Shaping a nanobody against a Burkholderia head-tail connector protein

The target, a Burkholderia head-tail connector protein or possibly one domain of it: MRDERAGIVIDLTRAKLQCRVDGDEEDALIEGYIGAARIGVEKYLKRKLYDTPEALAAADDPSGLVVDDAHEHAMLLLIGEWYAHRESSGPATGELPHAVTWLISSDRFYTV

The starting binder, a nanobody of 112 residues: EVQLVESGGGLVQAGGSLRLSCVASGIDVDDSVLAWYRQPPGNERDWVATILDDITSYADSVKGRFTVSRDNAKNTLYLQMNSLEPEDTATYYCWDPDNNIWGQGTLVTVSS

The predicted pose of the binder on its target:
């Protein structure tokens, strides 16, 4: 569990479609967004995401979830938001987009 | 107000080592997703590493040579860079995806 997590839920092709990017010059930028999106969703949920039911079972993680379409869509929304504002330096709100929280808040694990 | 300030860049010879710092304010580094990116001259920003809690991930080009860590008492994120190569020459930025805030960057030049 403390090691690097396996897999990328959103592949580069899907992320580039979300961002409406045709070229490959920004692939390394967008790859970082893909990783951050997974971690950001897991942080919001306070739960780890697993690619398959078999991976979840093997991890023996009682708070873990198998990734689903809502989690994937939330990740794509984050990637698109960061890409759209990649040149911005204005004040941040510190809040996830409303569409993201609408999709995944029911899966959130509350520890206190 | 979230603010990230990088430092520690400089001129170093190939094979050398350098440690970069990113001092955060307005967030707690121990409760945040944070990342390092780098921008080689004339190129786009490339993802380098990401950290949340005990979870770290690295771009393939830096695995085994770079280590991300943090000092919660100083609210500071570090990037230890070893076995530096001329291709590591870039402006290095830290990034807070939750707030979509970037630091101003610190220049690292690796000479042969």
């Amino acid at each position: 569990m403390r090691d690097e997590r396996a897999g990328i839920v959103i592949d580069l092709t899907r992320a580039k479609l979300q961002c409406r990017v045709d070229g490959d010059e920004e692939d390394a930028l967008i790859e970082g967004y893909i990783g951050a999106a997974r971690i950001g969703v897991e942080k919001y949920l306070k739960r780890k995401l697993y690619d398959t039911p078999e991976a979840l079972a093997a991890a023996d993680d009682p708070s873990g979830l198998v990734v689903d379409d809502a989690h994937e869509h939330a990740m794509l929304l984050l990637i698109g938001e960061w890409y759209a504002h990649r040149e911005s330096s204005g004040p941040a709100t510190g809040e996830l987009p409303h569409a993201v929280t609408w999709l995944i808040s029911s899966d959130r694990f509350y520890t206190v | 107000e979230v603010q990230l300030v990088e430092s520690g860049g400089g001129l170093v010879q190939a094979g050398g080592s350098l440690r970069l710092s990113c001092v955060a304010s307005g967030i707690d580094v121990d409760d945040s997703v944070l990342a390092w990116y780098r921008q080689p001259p004339g190129n786009e920003r490339d993802w380098v590493a990401t950290i949340l809690d005990d979870i770290t991930s690295y771009a393939d080009s830096v695995k085994g040579r770079f280590t991300v860590s943090r000092d919660n008492a100083k609210n500071t994120l570090y990037l230890q860079m070893n076995s530096l190569e001329p291709e590591d020459t870039a402006t290095y930025y830290c990034w807070d995806p939750d707030n979509n805030i970037w630091g101003q960057g610190t220049l690292v030049t690796v000479s042969s």

The site spans target helices bearing Leu29, Tyr33, Ala36, Ile39, Lys43 and Trp82, and a loop running through Ala92 and Gly94. The binder meets it with its framework and its CDR loops, especially CDR3. All structures and binding effects here are computed estimates that only experiments could confirm.

Numbering runs sequentially along each chain, without an antibody scheme. Changed residues always belong to the binder, and the residues they touch belong to the target. Each step modifies the parent, meaning the best design so far.

In the starting design, Ile55 in CDR2 grazes the target's Arg5, and Ile101 in CDR3 rests on Ala92. Is there any binding penalty from Ile55→Leu/Ile101→Pro? Yes, a penalty is predicted. The variant cannot be placed reliably on the target, so its contacts are unknown, though proline may constrain the CDR3 backbone awkwardly.

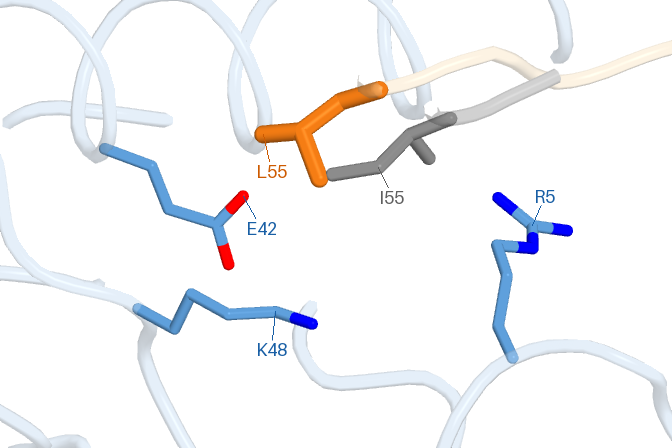
Ile55→Leu near target Arg5, Glu42 and Lys48, with the old side chain gray, the new one orange and target residues blue. In every panel, a dashed line is a polar contact in that particular model; only those that persist from model to model count as bonds in the text.

Asn100, also in CDR3, lies against Trp82, while Ile101 meets Ala92. Does the Asn100→Arg/Ile101→Val variant bind more tightly than the parent? No, it is modelled to bind less tightly. No dependable pose emerges. Arginine may be too long here, or valine too short.

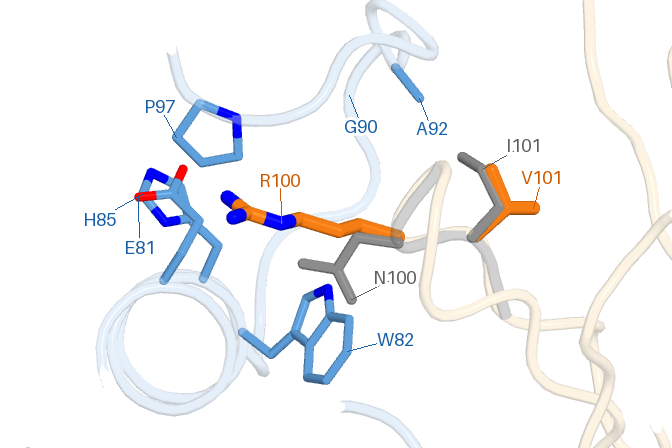
Asn100→Arg/Ile101→Val laid onto the parent's pose, near target Glu81, Trp82, His85 and Ala92.

Asp31 in CDR1 makes a backbone hydrogen bond to Lys43, Asp54 in CDR2 has no lasting contact, and Trp95 in CDR3 sits against Tyr33, Ala36 and Trp82. Does Asp31→Leu/Asp54→Leu/Trp95→Phe cost anything? Yes, predicted binding is lost. The placement is uncertain, but a smaller ring would plausibly cover less of that hydrophobic patch.

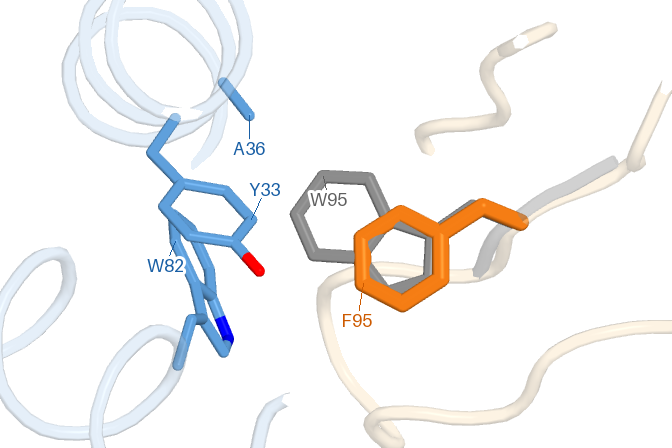
Trp95→Phe laid onto the parent's pose, near target Tyr33, Ala36 and Trp82.

Ser32 in CDR1 brushes Lys43, and Ile55 brushes Arg5. Pro97 in CDR3 contacts Ala36 and Trp82, with a backbone hydrogen bond to the latter. After Ser32→Ala/Ile55→Leu/Pro97→Leu, is binding more or less avid? Less avid, the prediction suggests. The pose is unresolved; perhaps proline's ring is needed to hold the loop in shape.

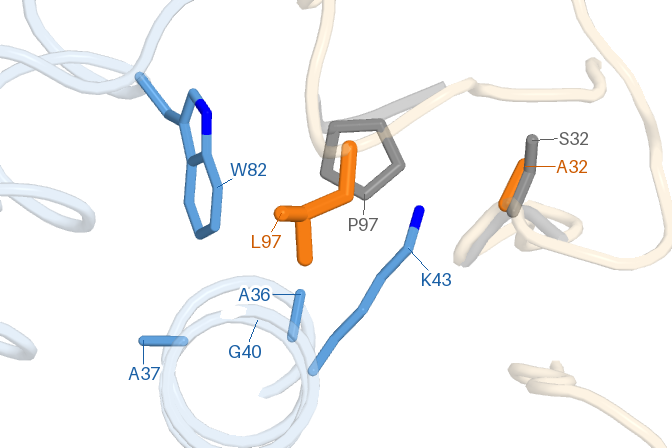
Pro97→Leu and Ser32→Ala laid onto the parent's pose, near target Ala36, Lys43 and Trp82.

With Ser32 at the edge of Lys43 and Asn100 against Trp82, does Ser32→Tyr/Asn100→His carry a penalty? It does, by computed estimate. There is no trustworthy pose to explain why, although both changes put rings where smaller polar groups sit.

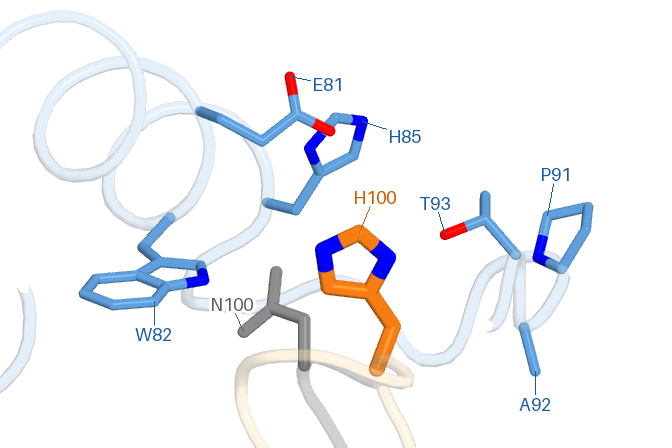
Asn100→His near target Glu81, Trp82 and His85.

Asp98 in CDR3 forms a salt bridge with Lys43, and Ile101 touches Ala92. Does Asp98→Gln/Ile101→Val bind more tightly than the parent? No, weaker binding is predicted. The new contacts cannot be established, but neutral glutamine cannot form a salt bridge, which may matter in this parent.

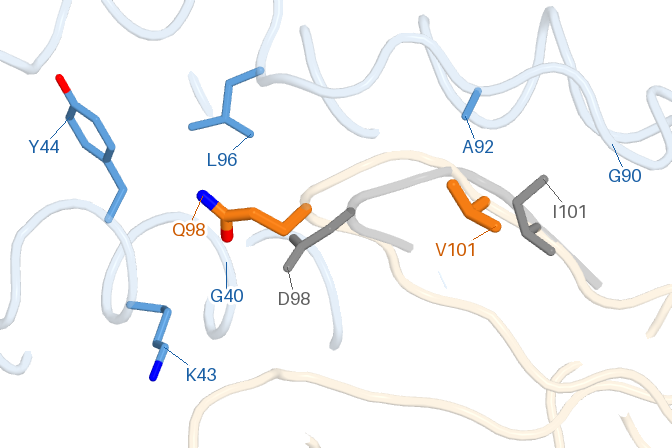
Asp98→Gln/Ile101→Val near target Lys43, Gly90 and Ala92.

Leu52 in CDR2 leans on Ile39, while Asp98 pairs with Lys43. Is there a cost to Leu52→Val/Asp98→His? Yes, modelled binding falls, and the pose is uncertain. This step also removes the negative charge facing Lys43, a possible cause, though valine's part cannot be separated.

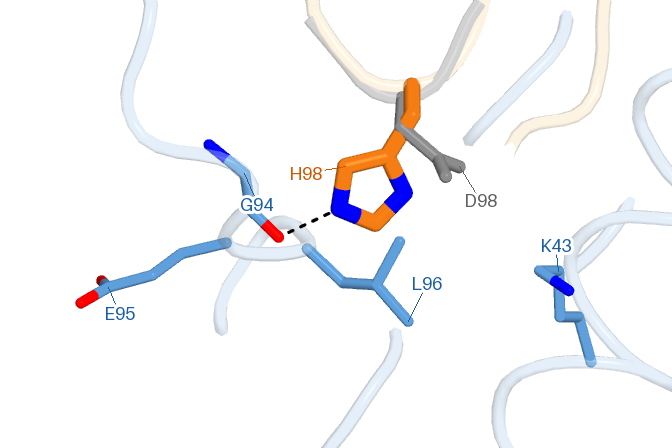
Asp98→His near target Lys43, Gly94, Glu95 and Leu96.

Tyr58 in CDR2 has no regular partner, Pro97 meets Ala36 and Trp82, and Asn100 also meets Trp82. Does Tyr58→Phe/Pro97→Thr/Asn100→Asp make binding more or less avid? Less avid, as computed. No convincing placement appears. Disturbing both CDR3 residues beside Trp82 may unsettle the loop.

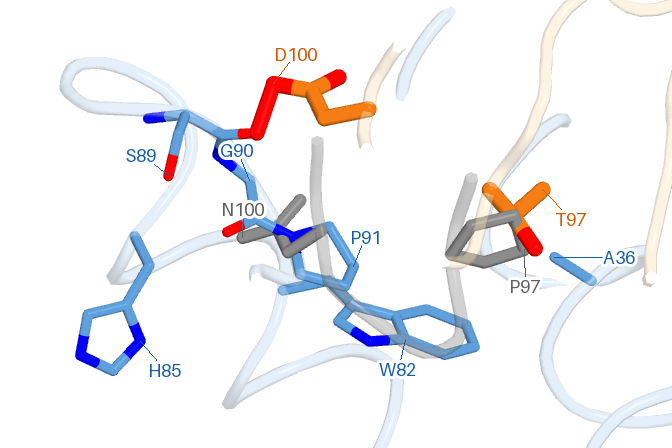
Pro97→Thr and Asn100→Asp near target Ala36, Trp82 and His85.

Asn99 in CDR3 touches Ala92 and hydrogen bonds to the Gly94 backbone, while Ile55 skims Arg5. Is there any penalty from Ile55→Leu/Asn99→Leu? Yes, one is predicted. The pose is unreliable, but leucine's greasy side chain may be a poor partner for the target loop's polar backbone.

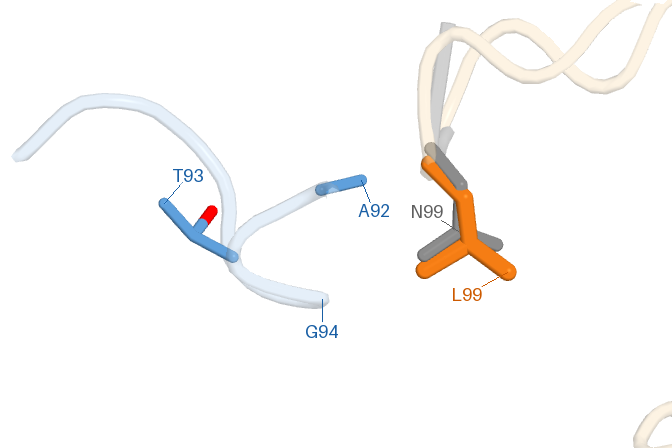
Asn99→Leu near target Ala92, Thr93 and Gly94.

Val33 in CDR1 rests on Ile39. In CDR2, Ile55 skims Arg5 and Ser57 has no lasting contact. Does Val33→Pro/Ile55→Thr/Ser57→His bind more tightly than the parent? Yes, more tightly in the prediction, and it becomes the parent. Pro33 touches both Ile39 and Lys43, while Thr55 and His57 find no steady partners. Broader nonpolar contact at position 33 is a plausible reason, but no change is tested alone.

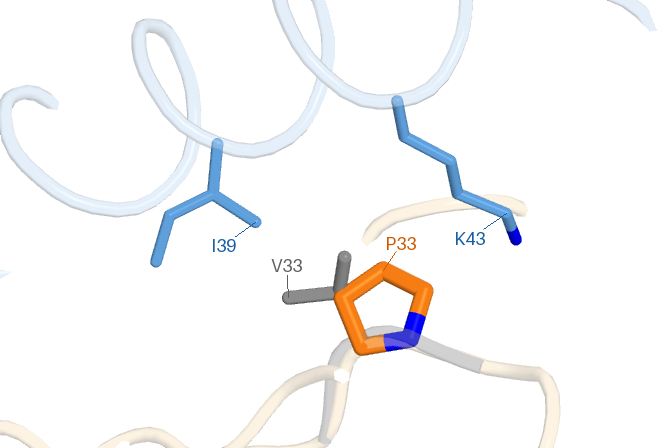
Val33→Pro near target Ile39 and Lys43.

Thr50 in CDR2 only just reaches Ile39, and Ile101 lies on Ala92. Does Thr50→Val/Ile101→Phe cost anything? Yes, the predicted loss is large, with no dependable pose. A rigid ring may fit badly against the target loop, or Thr50's hydroxyl may be missed.

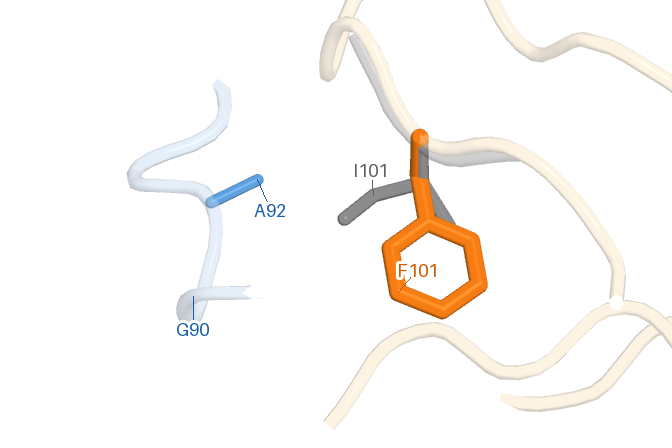
Ile101→Phe laid onto the parent's pose, near target Gly90 and Ala92.

Asp31 has its backbone hydrogen bond to Lys43, Pro33 contacts Ile39 and Lys43, and His57 has no steady partner. After Asp31→Tyr/Pro33→Asp/His57→Arg, is binding more or less avid? Far less avid, the modelling suggests. The variant has no reliable placement. A carboxylate against hydrophobic Ile39 is a likely liability, since it would give up water for little in return.

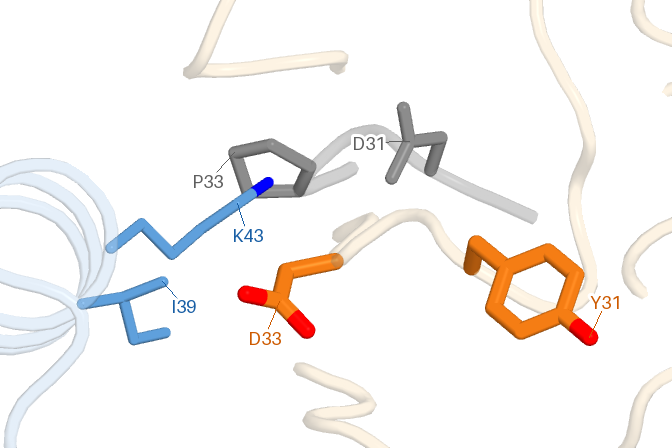
Pro33→Asp and Asp31→Tyr near target Ile39 and Lys43.

Leu52 contacts Ile39, and Asn99 meets Ala92 and bonds to the Gly94 backbone. Is there any penalty from Leu52→Ser/Asn99→Thr? None; the predicted effect is a bonus, and both changes carry forward. Ser52 still touches Ile39, and Thr99 keeps Ala92 but loses the hydrogen bond. Elsewhere, the binder's Asn100 gains a hydrogen bond to the His85 backbone, and its Trp102 reaches Leu29. Smaller side chains may let the binder seat itself better.

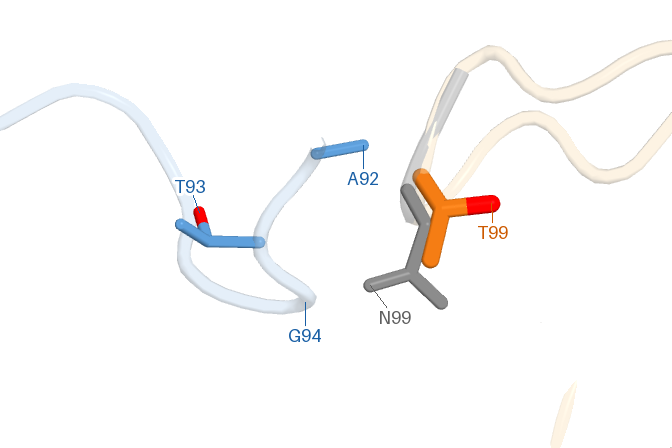
Asn99→Thr near target Ala92, Thr93 and Gly94.

Pro33 touches Ile39 and Lys43, while Asn100 lies on Trp82 and bonds to the backbones of Trp82 and His85. Does Pro33→Leu/Asn100→Glu bind more tightly than the parent? Yes, tighter binding is predicted, making this the new parent. Leu33 covers Ala36 and Ile39. Glu100 lies along Glu81, Trp82 and His85, hydrogen bonds to His85, and pairs its backbone with that of Gly90.

These gains apparently outweigh the like charge of Glu81 and the contacts lost between binder Ser52 and Ile39, Pro97 and Ala36, and Trp102 and Leu29. Leucine suits a nonpolar helix face, and glutamate may supply reach that aspartate lacks, though the credit cannot be divided.

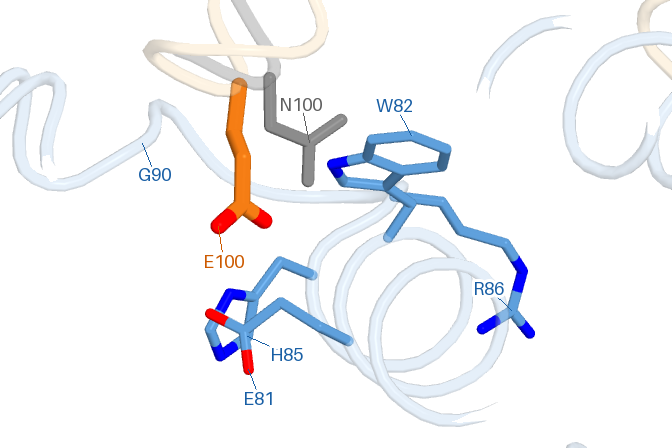
Asn100→Glu near target Glu81, Trp82, His85, Arg86 and Gly90.

Neither Thr56 nor Tyr58 in CDR2 has a lasting contact. Does Thr56→Phe/Tyr58→Asp cost anything? No, predicted binding holds about level, and the parent stays. Phe56 touches Met1 and Arg2 and makes backbone hydrogen bonds with Met1 and Asp3, while Asp58 forms a salt bridge with Arg2. However, the binder's Asp53 loses the salt bridge it has with Lys43 in the parent. That loss may cancel the gains, and gripping a possibly flexible chain end may be worth little.

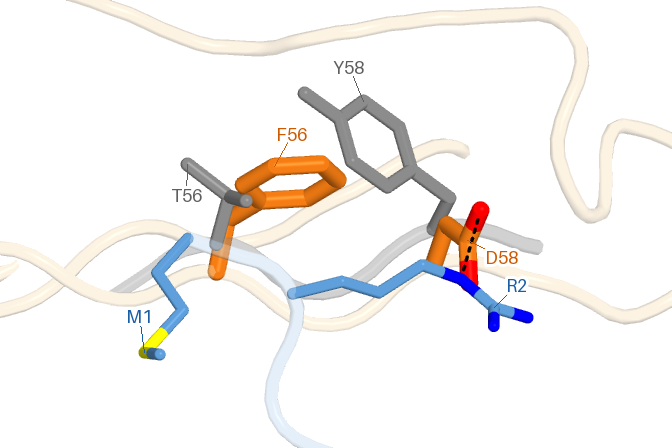
Thr56→Phe/Tyr58→Asp near target Met1 and Arg2.

Leu33 covers Ala36 and Ile39, and Asp53 in CDR2 pairs with Lys43. After Leu33→Gly/Asp53→Glu, is binding more or less avid? Less avid, by the computed estimate. Gly33 hardly reaches Ile39, and Glu53 gives up the salt bridge and merely brushes Lys48. Ser52 and Pro97 regain Ile39 and Ala36, but that seems too little compensation. Keeping a charge does not guarantee keeping its partner.

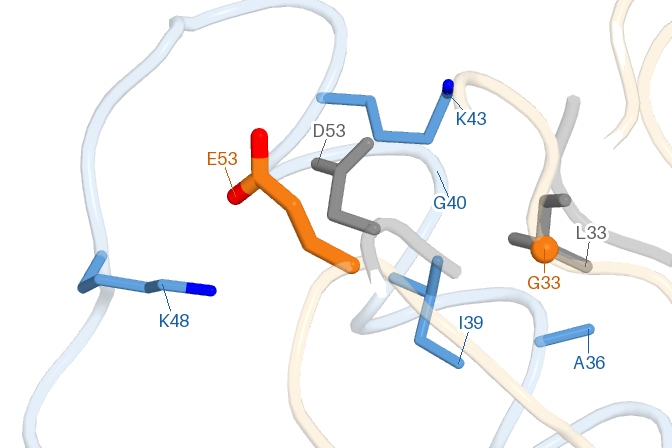
Leu33→Gly/Asp53→Glu near target Ala36, Ile39, Lys43 and Lys48.

Pro97 rests on Trp82 and bonds to it through the backbone, while Thr99 touches Ala92. Is there any penalty from Pro97→Phe/Thr99→Leu? Yes, a heavy one is predicted. Phe97 keeps its links to Trp82 and adds Tyr33 and Ala36, but Leu99 only skims Gly90, Ala92 and Gly94. The binder also loses Trp95's contact with Tyr33, Tyr37's hydrogen bond to the Leu29 backbone and Asp53's salt bridge, and its Glu44 nears the like-charged Glu87. The added bulk probably shifts the binder off its established contacts.

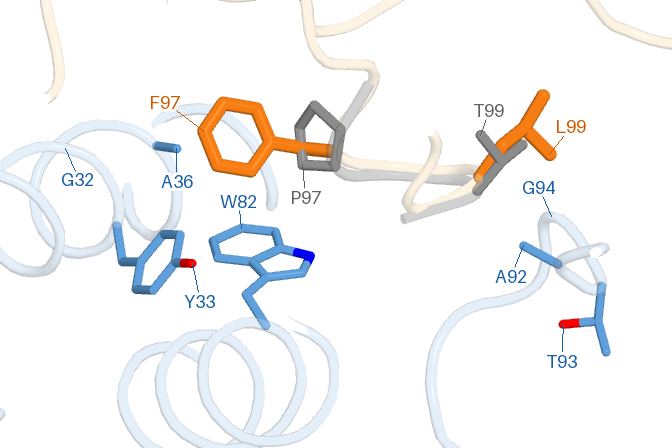
Pro97→Phe/Thr99→Leu near target Tyr33, Ala36, Trp82 and Ala92.

Thr55 has no steady partner, whereas Glu100 engages Glu81, Trp82, His85 and Gly90. Does Thr55→Leu/Glu100→Asn bind more tightly than the parent? No, less tightly in the model. Leu55 finds no partner either, and Asn100 retains only Trp82. This suggests that glutamate's contacts are worth the repulsion from Glu81, although Leu55 could share the blame, since every variant carrying it falls behind.

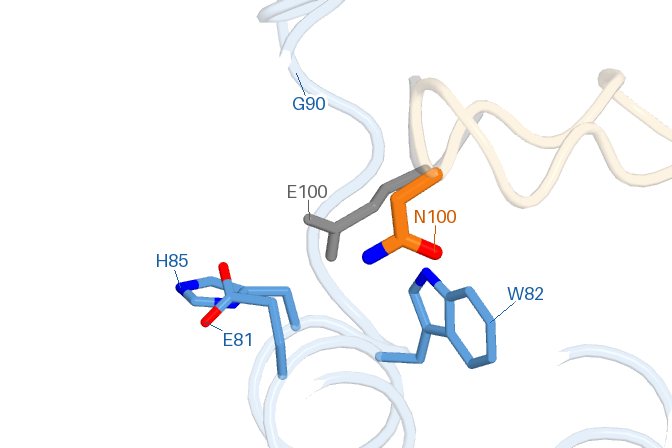
Glu100→Asn near target Glu81, Trp82, His85 and Gly90.

His57 now grazes Ile39, and Asp98 lies against Gly94. Does His57→Arg/Asp98→Leu cost anything? No, computed binding is about the same, so the parent is kept. Arg57 has no lasting contact, and Leu98 meets Leu96. The binder's Asp31 gains a salt bridge with Lys43, and its Trp102 a backbone hydrogen bond to Ser89. The charge at position 98 may be dispensable now that Asp53 pairs with Lys43 in its place.

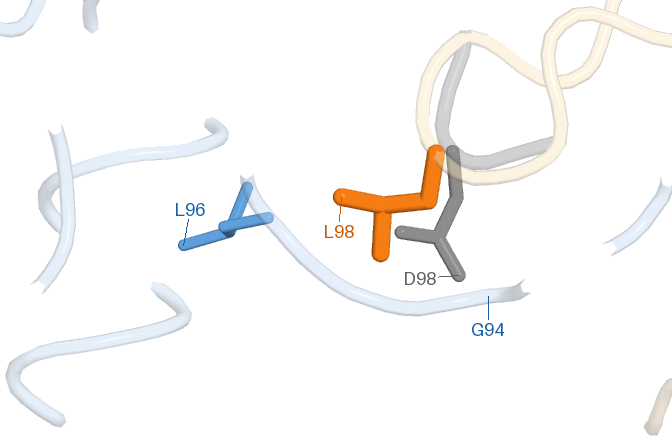
Asp98→Leu near target Gly94 and Leu96.

The best design overall carries Val33→Leu/Leu52→Ser/Ile55→Thr/Ser57→His/Asn99→Thr/Asn100→Glu. It is predicted to bind far better than the starting design, with moderate confidence in the modelled interface.

Its sequence: EVQLVESGGGLVQAGGSLRLSCVASGIDVDDSLLAWYRQPPGNERDWVATISDDTTHYADSVKGRFTVSRDNAKNTLYLQMNSLEPEDTATYYCWDPDTEIWGQGTLVTVSS

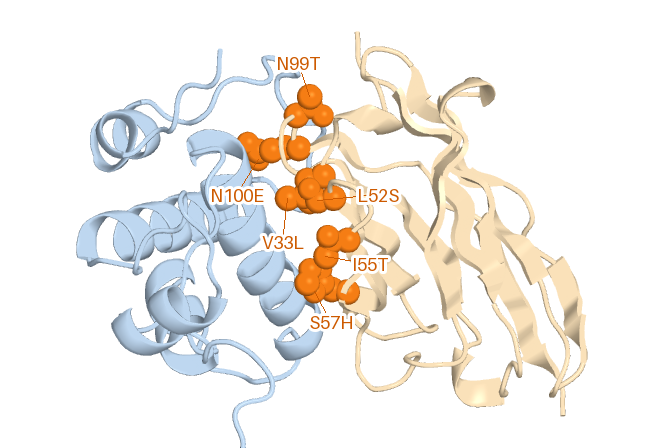
The whole final complex, with the target pale blue, the binder pale orange and side chains that differ from the start as orange spheres.

What does this target want from a binder? Because the changes come in groups, the preferences at single positions are inferences. The predictions favor a hydrophobic center, with binder Trp95 against target Tyr33 and Trp82, compact Pro97 against Trp82, and a nonpolar side chain such as leucine at position 33 over Ala36 and Ile39. Around that center, they favor glutamate at 100 reaching His85, aspartate at 53 pairing with Lys43, small polar residues at 52 and 99, and isoleucine at 101 beside Ser89 and Gly90.

The framework also carries the modelled interface, although no step tests it. Binder Tyr37, Asp46 and Trp47 line the target helix from Ala28 to Gly32, and Arg45 forms a salt bridge with Glu87.

The predictions argue against glycine or aspartate at 33, leucine at 55 or 99, lengthening Asp53, and replacing Trp95, Pro97 or Ile101. Extra contacts with the target's N-terminus bring no clear predicted benefit, and added bulk is best avoided wherever it displaces contacts the binder already has.